The starting design is a 63-residue minibinder, modelled with two helices against a largely helical surface of a BTB domain-containing protein from Pleosporaceae. All structures and effects described here come from computational predictions of the interface, not from measurements.

Target sequence: MNLHEKGDVEVQIQQSRFFISSSVMSETSPEFKKLFTTQSGTLRKSIELPDEDPEAFYLVCQSAHGSFIPQSHISLQTLVNMADAIQRYKIPTTSRVHHTVAYSFITQTLRPETISTPKLLMLIRVAKVLGHTPNTTPTSSFLE

Starting binder sequence: MSPAIRELLAVLHKLIEEPIVYYKGEIKEIEEQGGPEEDKKMVERMLKDVQENLVLVKKLRAQ

Backbone model:
């Protein structure tokens, strides 16, 4: 799977392999910059992320590279995994990735169907991530 | 309405304006660069959805 024709880093997550642009990901977050470079400053050509969810990480990368993500097929579990990636990699609120996750969160929270307790807990986790930005006072502190 | 849902609605309300601004900017960029009409229509649908959701959130919170 190739996200970018000129990808310079291969990411391996479990059985999935895809190429990404290190410059695009580094502009998205300084944590990605740290991930893609050695201590000497040399670009890593290949990295393994065995603890990441392949689908969610792929969608994070796809969004960071400027692709539009079809919202009709993002499961709530994938949304939670993408929110976890925002928190893990400290992706800022100005990123397209953050806006993509926020859009999906809004859409799934406002669906007219009854929200089961498991779905409510997942939505609360996404809300905690989205509400704890470095530059805003969290409105969801009681949700902790 | 449960306290948890009330707090979710409050978070939604706070978050929802950033996507609106972002999508309006995307539409303008597509128009200025002569980008594909399909891309523009997709972003316009997303913008409309978020704007309608903002109206709904305001209504629900007023209850």
């Amino acid at each position: 799977m190739n996200l970018h024709e000129k990808g310079d880093v291969e990411v391996q997550i479990q059985q999935s392999r895809f190429f990404i642009s290190s410059s695009v990901m580094s502009e998205t977050s300084p944590e990605f910059k740290k991930l893609f470079t050695t201590q000497s400053g040399t670009l890593r050509k290949s990295i393994e992320l065995p603890d990441e969810d392949p689908e969610a990480f792929y969608l994070v990368c796809q969004s960071a590279h400027g692709s539009f993500i079809p919202q009709s097929h993002i499961s709530l579990q994938t949304l939670v995994n993408m929110a976890d990636a925002i928190q893990r990699y400290k992706i800022p609120t100005t990123s397209r990735v953050h806006h993509t996750v926020a859009y999906s969160f809004i859409t799934q929270t406002l669906r007219p169907e009854t929200i089961s307790t498991p779905k409510l807990l997942m939505l609360i986790r996404v809300a905690k991530v989205l509400g704890h930005t470095p530059n805003t006072t969290p409105t969801s502190s009681f949700l902790e | 309405m449960s306290p948890a849902i009330r707090e979710l609605l409050a978070v939604l309300h706070k978050l929802i304006e950033e996507p609106i601004v972002y999508y309006k900017g995307e539409i303008k960029e597509i128009e200025e660069q002569g980008g594909p009409e399909e891309d523009k229509k997709m972003v316009e649908r997303m913008l409309k959805d978020v704007q309608e959701n903002l109206v709904l959130v305001k209504k629900l919170r007023a209850q």

On the binder's first helix, L8, V11, L12, L15 and I16 cover a hydrophobic patch that includes target F105, I106, L123, A127 and L130, while Y22 and E26 reach target R96. The second helix lies across target F68, Y103 and L110. Each round edits the best design so far, called the template. Edited positions always belong to the binder.

## Round 1

What happens with E7->Y/I16->W/Y22->V?

Prediction: The variant is a poorer predicted binder, so the template stays. In the template, E7 lies against target F142, I16 meets target I106, and Y22 hydrogen-bonds to target R96. Valine cannot make that bond, and tryptophan may crowd its site, but the variant has no reliable placement in which to check either idea.

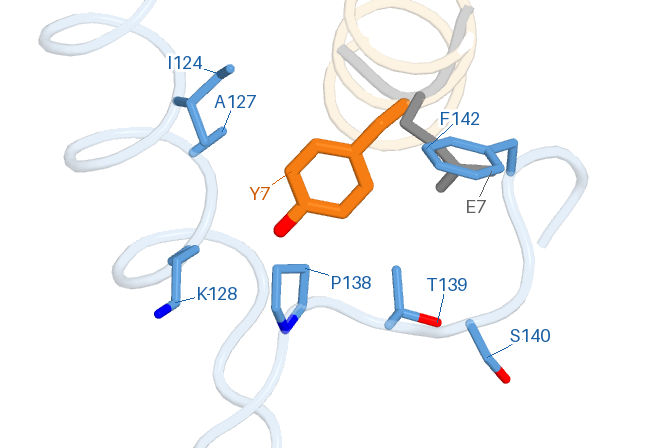
E7->Y near target I124, A127 and F142, with the old side chain gray, the new one orange and target residues blue. Throughout, dashed lines are the polar contacts of just the one model drawn; the text goes by what most predictions agree on, which may be fewer bonds.

## Round 2

How does L12->P/E18->L fare?

Prediction: Predicted affinity decreases, and the modelled complex becomes uncertain. Binder L12 sits among target F105, I106, T109 and L110, whereas E18 only grazes the target. Proline removes much of that hydrophobic surface and tends to break helices, making it the likelier cause.

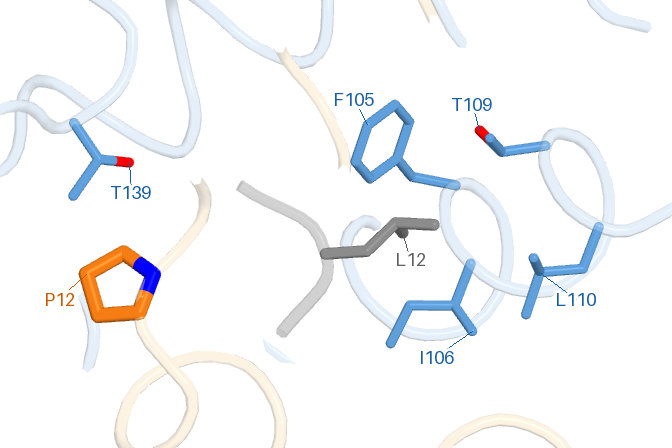
L12->P laid onto the template's pose, beside target F105, I106, T109 and L110.

## Round 3

What does Y22->Q/L56->K do?

Prediction: Predicted binding is essentially unchanged, and the template stays. Binder Q22 keeps the tyrosine's contact with target H99 but loses R96, hydrogen bond included. Binder K56 gives up the leucine's contact with target L110. Neither lost interaction appears essential here.

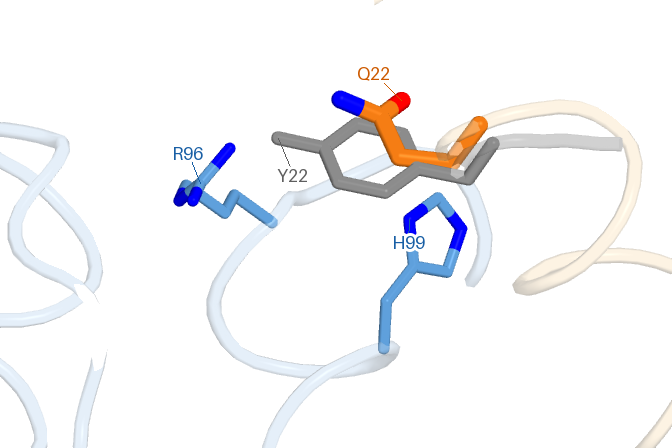
Y22->Q beside target R96 and H99.

## Round 4

Where does E7->D/L8->F lead?

Prediction: Predicted binding is weaker, with no dependable docking arrangement. The template's L8 fits against target F105 and L123, where a rigid ring may be too bulky. Aspartate also shortens the side chain that reaches target F142, so either edit could contribute.

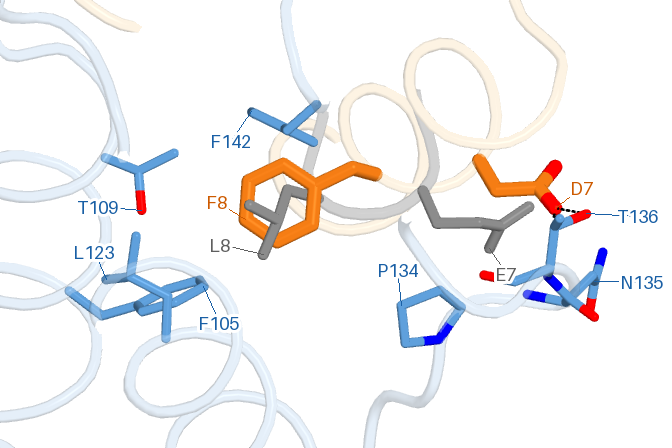
L8->F and E7->D near target F105, L123 and F142.

## Round 5

What follows from A4->V/A10->S/L56->F?

Prediction: This variant underperforms in silico and cannot be placed with confidence. Binder A4 skims target L120 and F142, A10 has no lasting contact, and L56 meets target L110. Valine and serine both favor helices less than alanine does, which may matter, but the contacts offer no clear explanation.

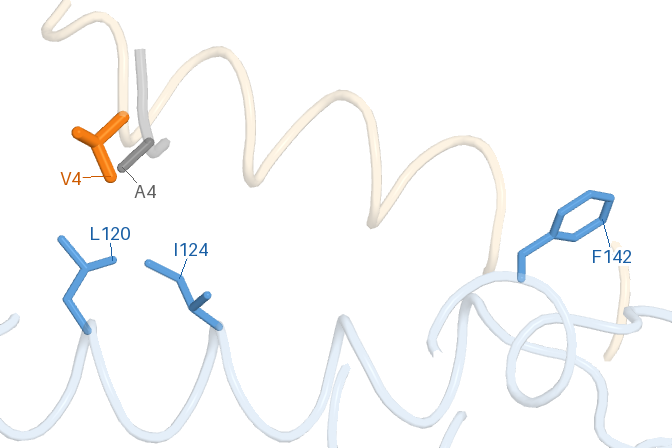
A4->V near target L120, I124 and F142.

## Round 6

What is the effect of Y23->F/E26->G?

Prediction: Predicted affinity increases, and this becomes the template. Binder Y23 only brushes target H99 and Y103, but F23 settles against target F68 and Y103. Dropping the hydroxyl plausibly suits these aromatic neighbors. Glycine gives up the salt bridge from binder E26 to target R96.

The binder also shifts, bringing its V11 to target F105 and letting its E18 hydrogen-bond to target H98. The gain may come from either edit or from this repositioning.

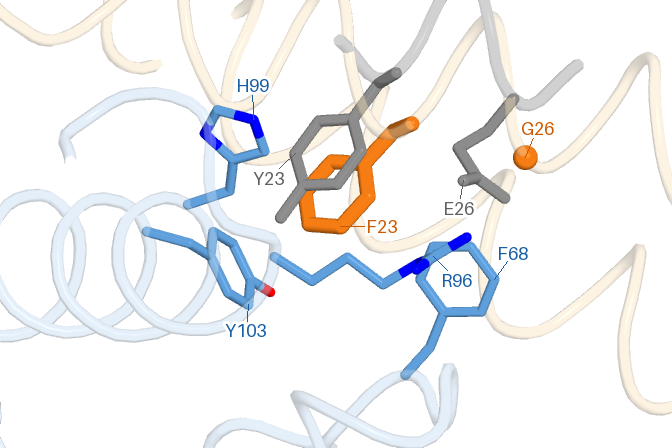
Y23->F and E26->G among target F68, R96, H99 and Y103.

## Round 7

How does the template respond to L8->I/V43->Y/N53->L?

Prediction: Predicted binding is much weaker, and the variant's position is unresolved. Binder L8 now nestles among target F105, T109, L123 and I124, while V43 meets target F68 and N53 meets target I106 and L110. All three replacements offer hydrophobic surface, which suggests that shape matters as well as greasiness.

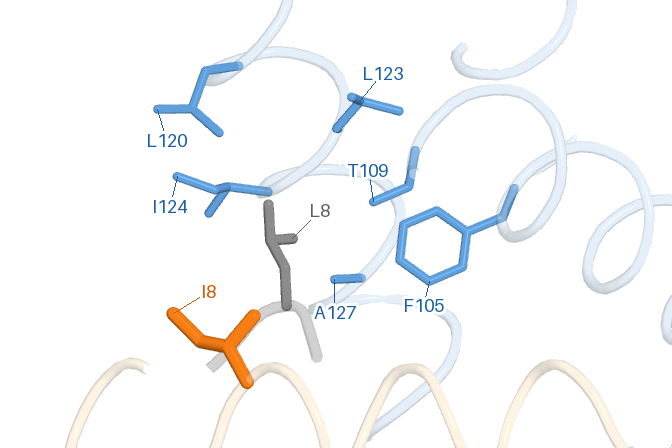
L8->I laid onto the template's pose, near target F105, T109, L123 and I124.

## Round 8

What comes of N53->T/L56->V?

Prediction: Predicted affinity decreases sharply, leaving no trustworthy model of the complex. Both original residues touch target L110, and N53 also reaches target I106. Threonine and valine branch close to the backbone, which may strain the helix. Since Round 3 tolerates losing binder L56's contact, position 53 is the stronger suspect.

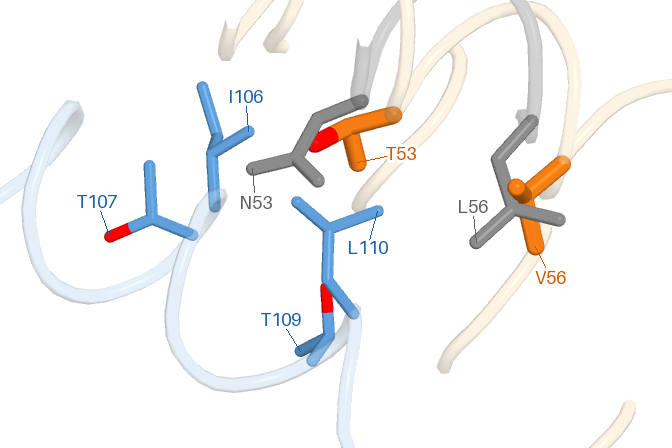
N53->T and L56->V near target I106 and L110.

## Round 9

What happens with I16->M/G26->Q/D39->E?

Prediction: The variant outperforms the template in silico and replaces it. Binder M16 keeps the contact with target I106, Q26 gains a hydrogen bond to target R96, and E39 just reaches target F68, where D39 has no stable contact. Binder L15 gains target A102 and I106, while L8 loses target F105 and I124. The glutamine's bond and methionine's flexibility are both plausible contributors.

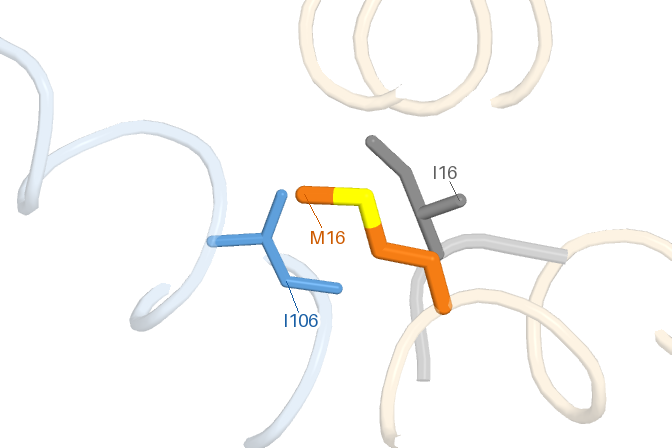
I16->M beside target I106.

## Round 10

How does Y22->L/D49->E fare?

Prediction: Predicted binding is greatly reduced. Binder L22 keeps target H99 but loses R96. Binder D49 hydrogen-bonds to target Y103, whereas E49 only grazes that ring. The binder shifts, and its L15 loses target A102 and I106. Because Round 3 tolerates losing the contact between binder position 22 and target R96, the lost Y103 bond and the shift seem likelier causes.

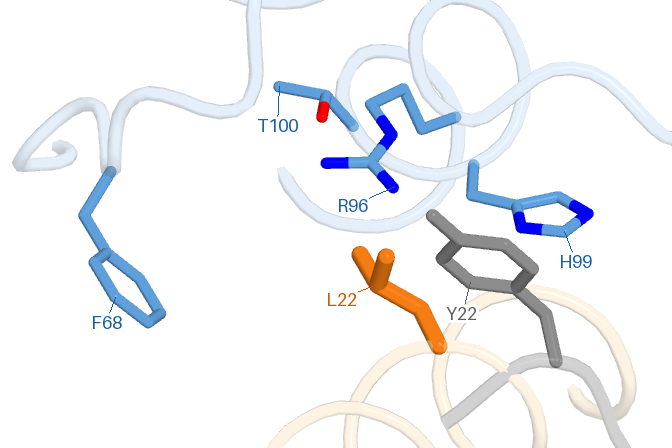
Y22->L near target F68, R96 and H99.

## Round 11

What does K14->H/Y22->G/M46->L do?

Prediction: Predicted affinity stays about level, and the template is kept. Neither residue at binder position 14 holds a contact, G22 is left skimming target H99, and L46 keeps target Y103 but loses F68. Meanwhile, binder L8 regains target F105 and Q26 leans against target R96, perhaps compensating. The tyrosine at binder position 22 again looks dispensable.

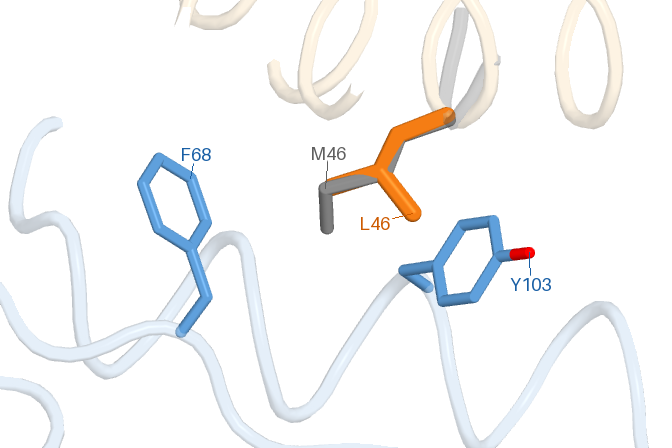
M46->L beside target F68 and Y103.

## Round 12

Where does L8->E/E17->G lead?

Prediction: The result is a far poorer predicted binder, without a credible placement. Binder L8 rests against target T109 and L123, and burying a carboxylate there is probably costly. Binder E17 makes no persistent contact, though glycine could loosen its helix.

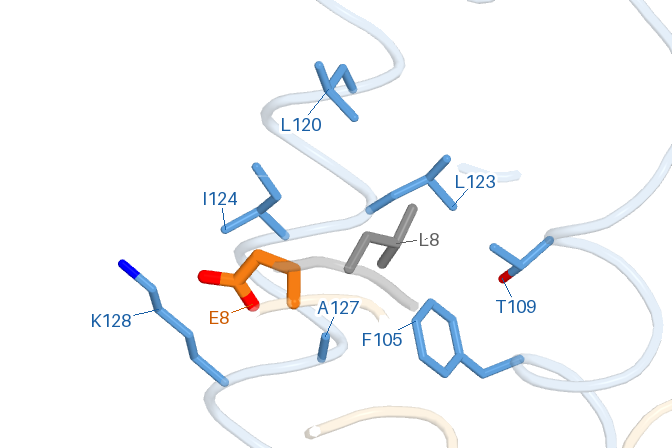
L8->E laid onto the template's pose, near target F105, T109 and L123.

## Round 13

What follows from Y22->W/Q26->L/M46->F?

Prediction: Predicted affinity decreases steeply, and the docking becomes uncertain. Leucine cannot reproduce binder Q26's hydrogen bond to target R96. The larger rings may also crowd target R96 and H99, where binder Y22 sits, or target F68 and Y103, where binder M46 sits.

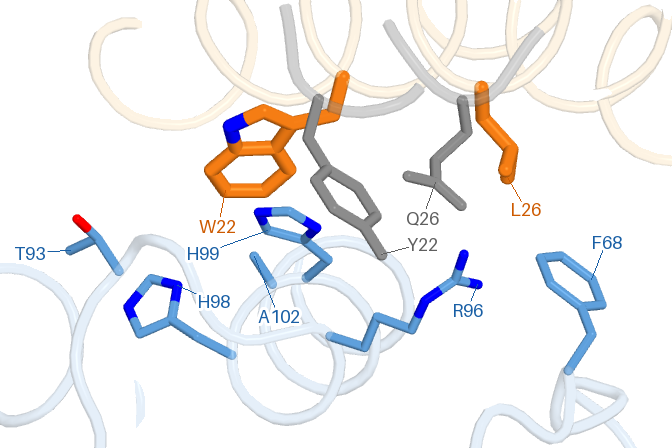
Y22->W and Q26->L near target F68, R96 and H99.

## Round 14

What is the effect of E39->R/N53->P/L60->I?

Prediction: Predicted binding is far weaker, with no convincing bound arrangement. Binder E39 and L60 make only glancing contacts, with target F68 and L110 respectively. Binder N53 lies against target I106 and L110, and a proline there probably distorts the second helix, although the charge reversal at binder position 39 could contribute.

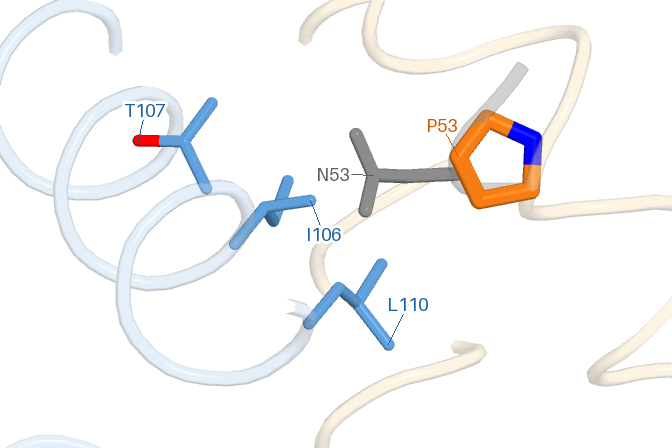
N53->P near target I106, T107 and L110.

## Round 15

What comes of A4->K/P19->G/D49->E?

Prediction: Predicted binding is greatly improved, making this the new template. Binder K4 lies against target I124, which alanine only brushes, presumably using the hydrocarbon part of its long side chain. Binder G19 still skims target H99, and removing proline may relax the first helix. Binder E49 preserves the hydrogen bond to target Y103.

Elsewhere, binder L8 regains target F105 and M16 reaches target L110, which L12 lets go. D49->E also appears in Round 10, where the bond is lost, so its effect seems to depend on the accompanying edits.

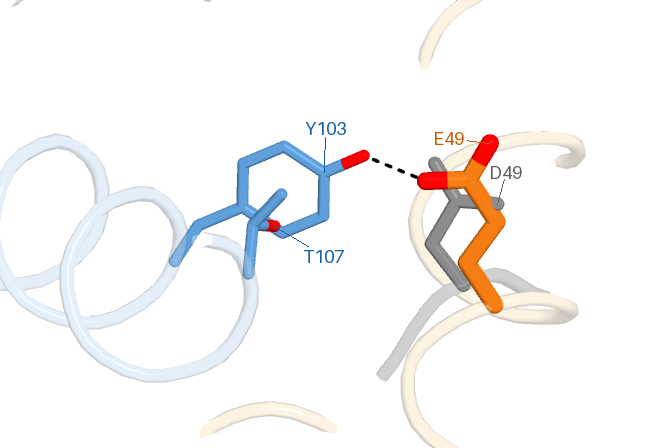
D49->E beside target Y103 and T107.

## Round 16

How does the template respond to L15->V/E18->K/Q26->S?

Prediction: The variant underperforms badly in silico and has no settled position. Binder L15 fills the space between target A102, F105 and L130, which valine may be too short to span. Binder E18 and Q26 now only brush target H99 and R96 respectively, though lysine could be unwelcome near that arginine.

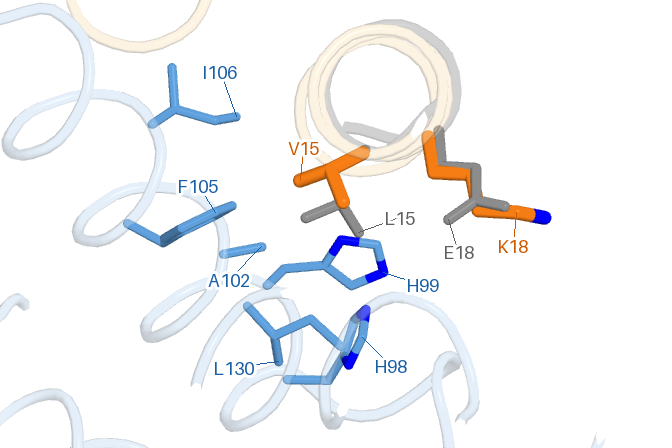
L15->V and E18->K laid onto the template's pose, near target H99, A102, F105 and L130.

## Round 17

What happens with L15->D/E18->K/Q26->N?

Prediction: Predicted affinity decreases heavily, and the complex cannot be modelled reliably. Aspartate would put a charge into the hydrophobic site that binder L15 occupies beside target F105 and L130. This round shares E18->K with the previous one, however, so position 15 cannot take all the blame.

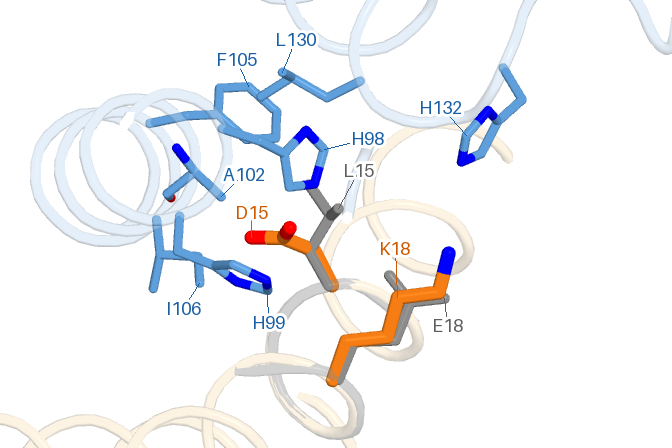
L15->D and E18->K laid onto the template's pose, near target H99, A102, F105 and L130.

## Round 18

How does K4->A/L15->F/N53->L fare?

Prediction: Predicted binding is strongly reduced, and the binder's placement is in doubt. Alanine removes the side chain that reaches target I124, and phenylalanine may overfill the space between target A102, F105 and L130. N53->L, beside target L110, also accompanies the large drop in Round 7, so it is a suspect too.

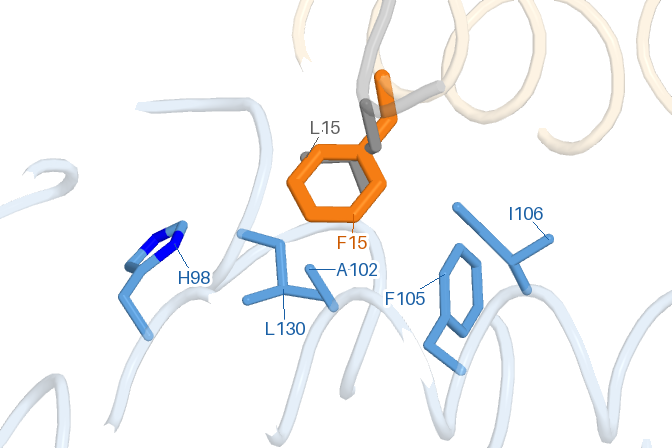
L15->F among target A102, F105, I106 and L130.

## Round 19

What does Q26->A/V43->L do?

Prediction: Predicted binding is about the same, so the template stays. Binder A26 loses a faint contact with target R96, and L43 loses the valine's contact with target F68. In possible compensation, binder E39 forms a salt bridge with target R96, Y22 returns to that arginine, and K14 hydrogen-bonds to the backbone of target G131.

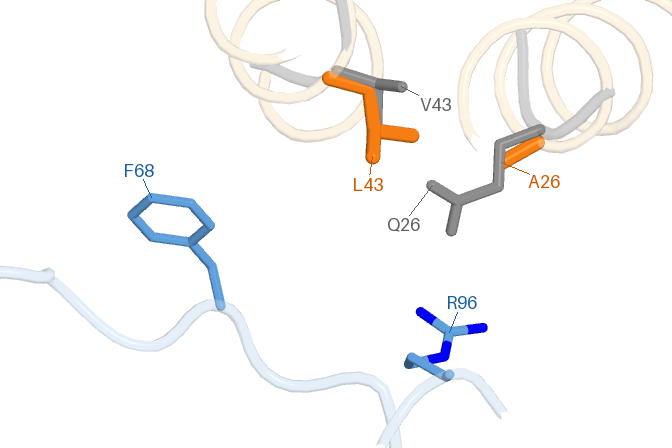
V43->L and Q26->A near target F68 and R96.

## The final design

The best design is the Round 15 template, a far better predicted binder than the start, with a confidently modelled interface. It carries A4->K/I16->M/P19->G/Y23->F/E26->Q/D39->E/D49->E.

Final binder sequence: MSPKIRELLAVLHKLMEEGIVYFKGQIKEIEEQGGPEEEKKMVERMLKEVQENLVLVKKLRAQ

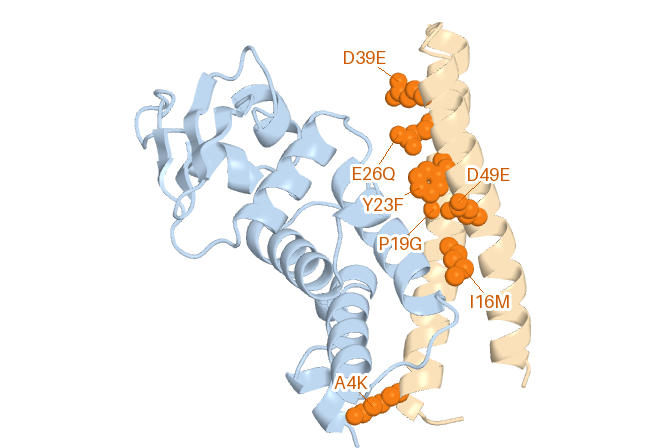
The final complex, with the target pale blue, the binder pale orange and side chains that differ from the start shown as orange spheres.

## What the target wants

The predictions favor medium-sized hydrophobic side chains along the first helix. Binder L8, L12 and L15 surround target F105, with V11 against target A127, M16 against target I106 and L110, and the long K4 against target I124. Every variant replacing one of those three leucines is a poorer predicted binder, although each carries other edits too.

Around target F68 and Y103, the predictions favor nonpolar cover from binder F23, M42, M46 and V50, plus an acidic residue at position 49 that can hydrogen-bond to the tyrosine. Binder N53, beside target L110, is also worth keeping, since no variant replacing it holds up in silico. Binder positions 22, 26, 43 and 56 can lose contacts in some combinations, and no single pairing with target R96 appears essential.

The main things the predictions discourage are charges or bulky rings in the leucine sites, shortening binder L15, and introducing proline into the contact helices.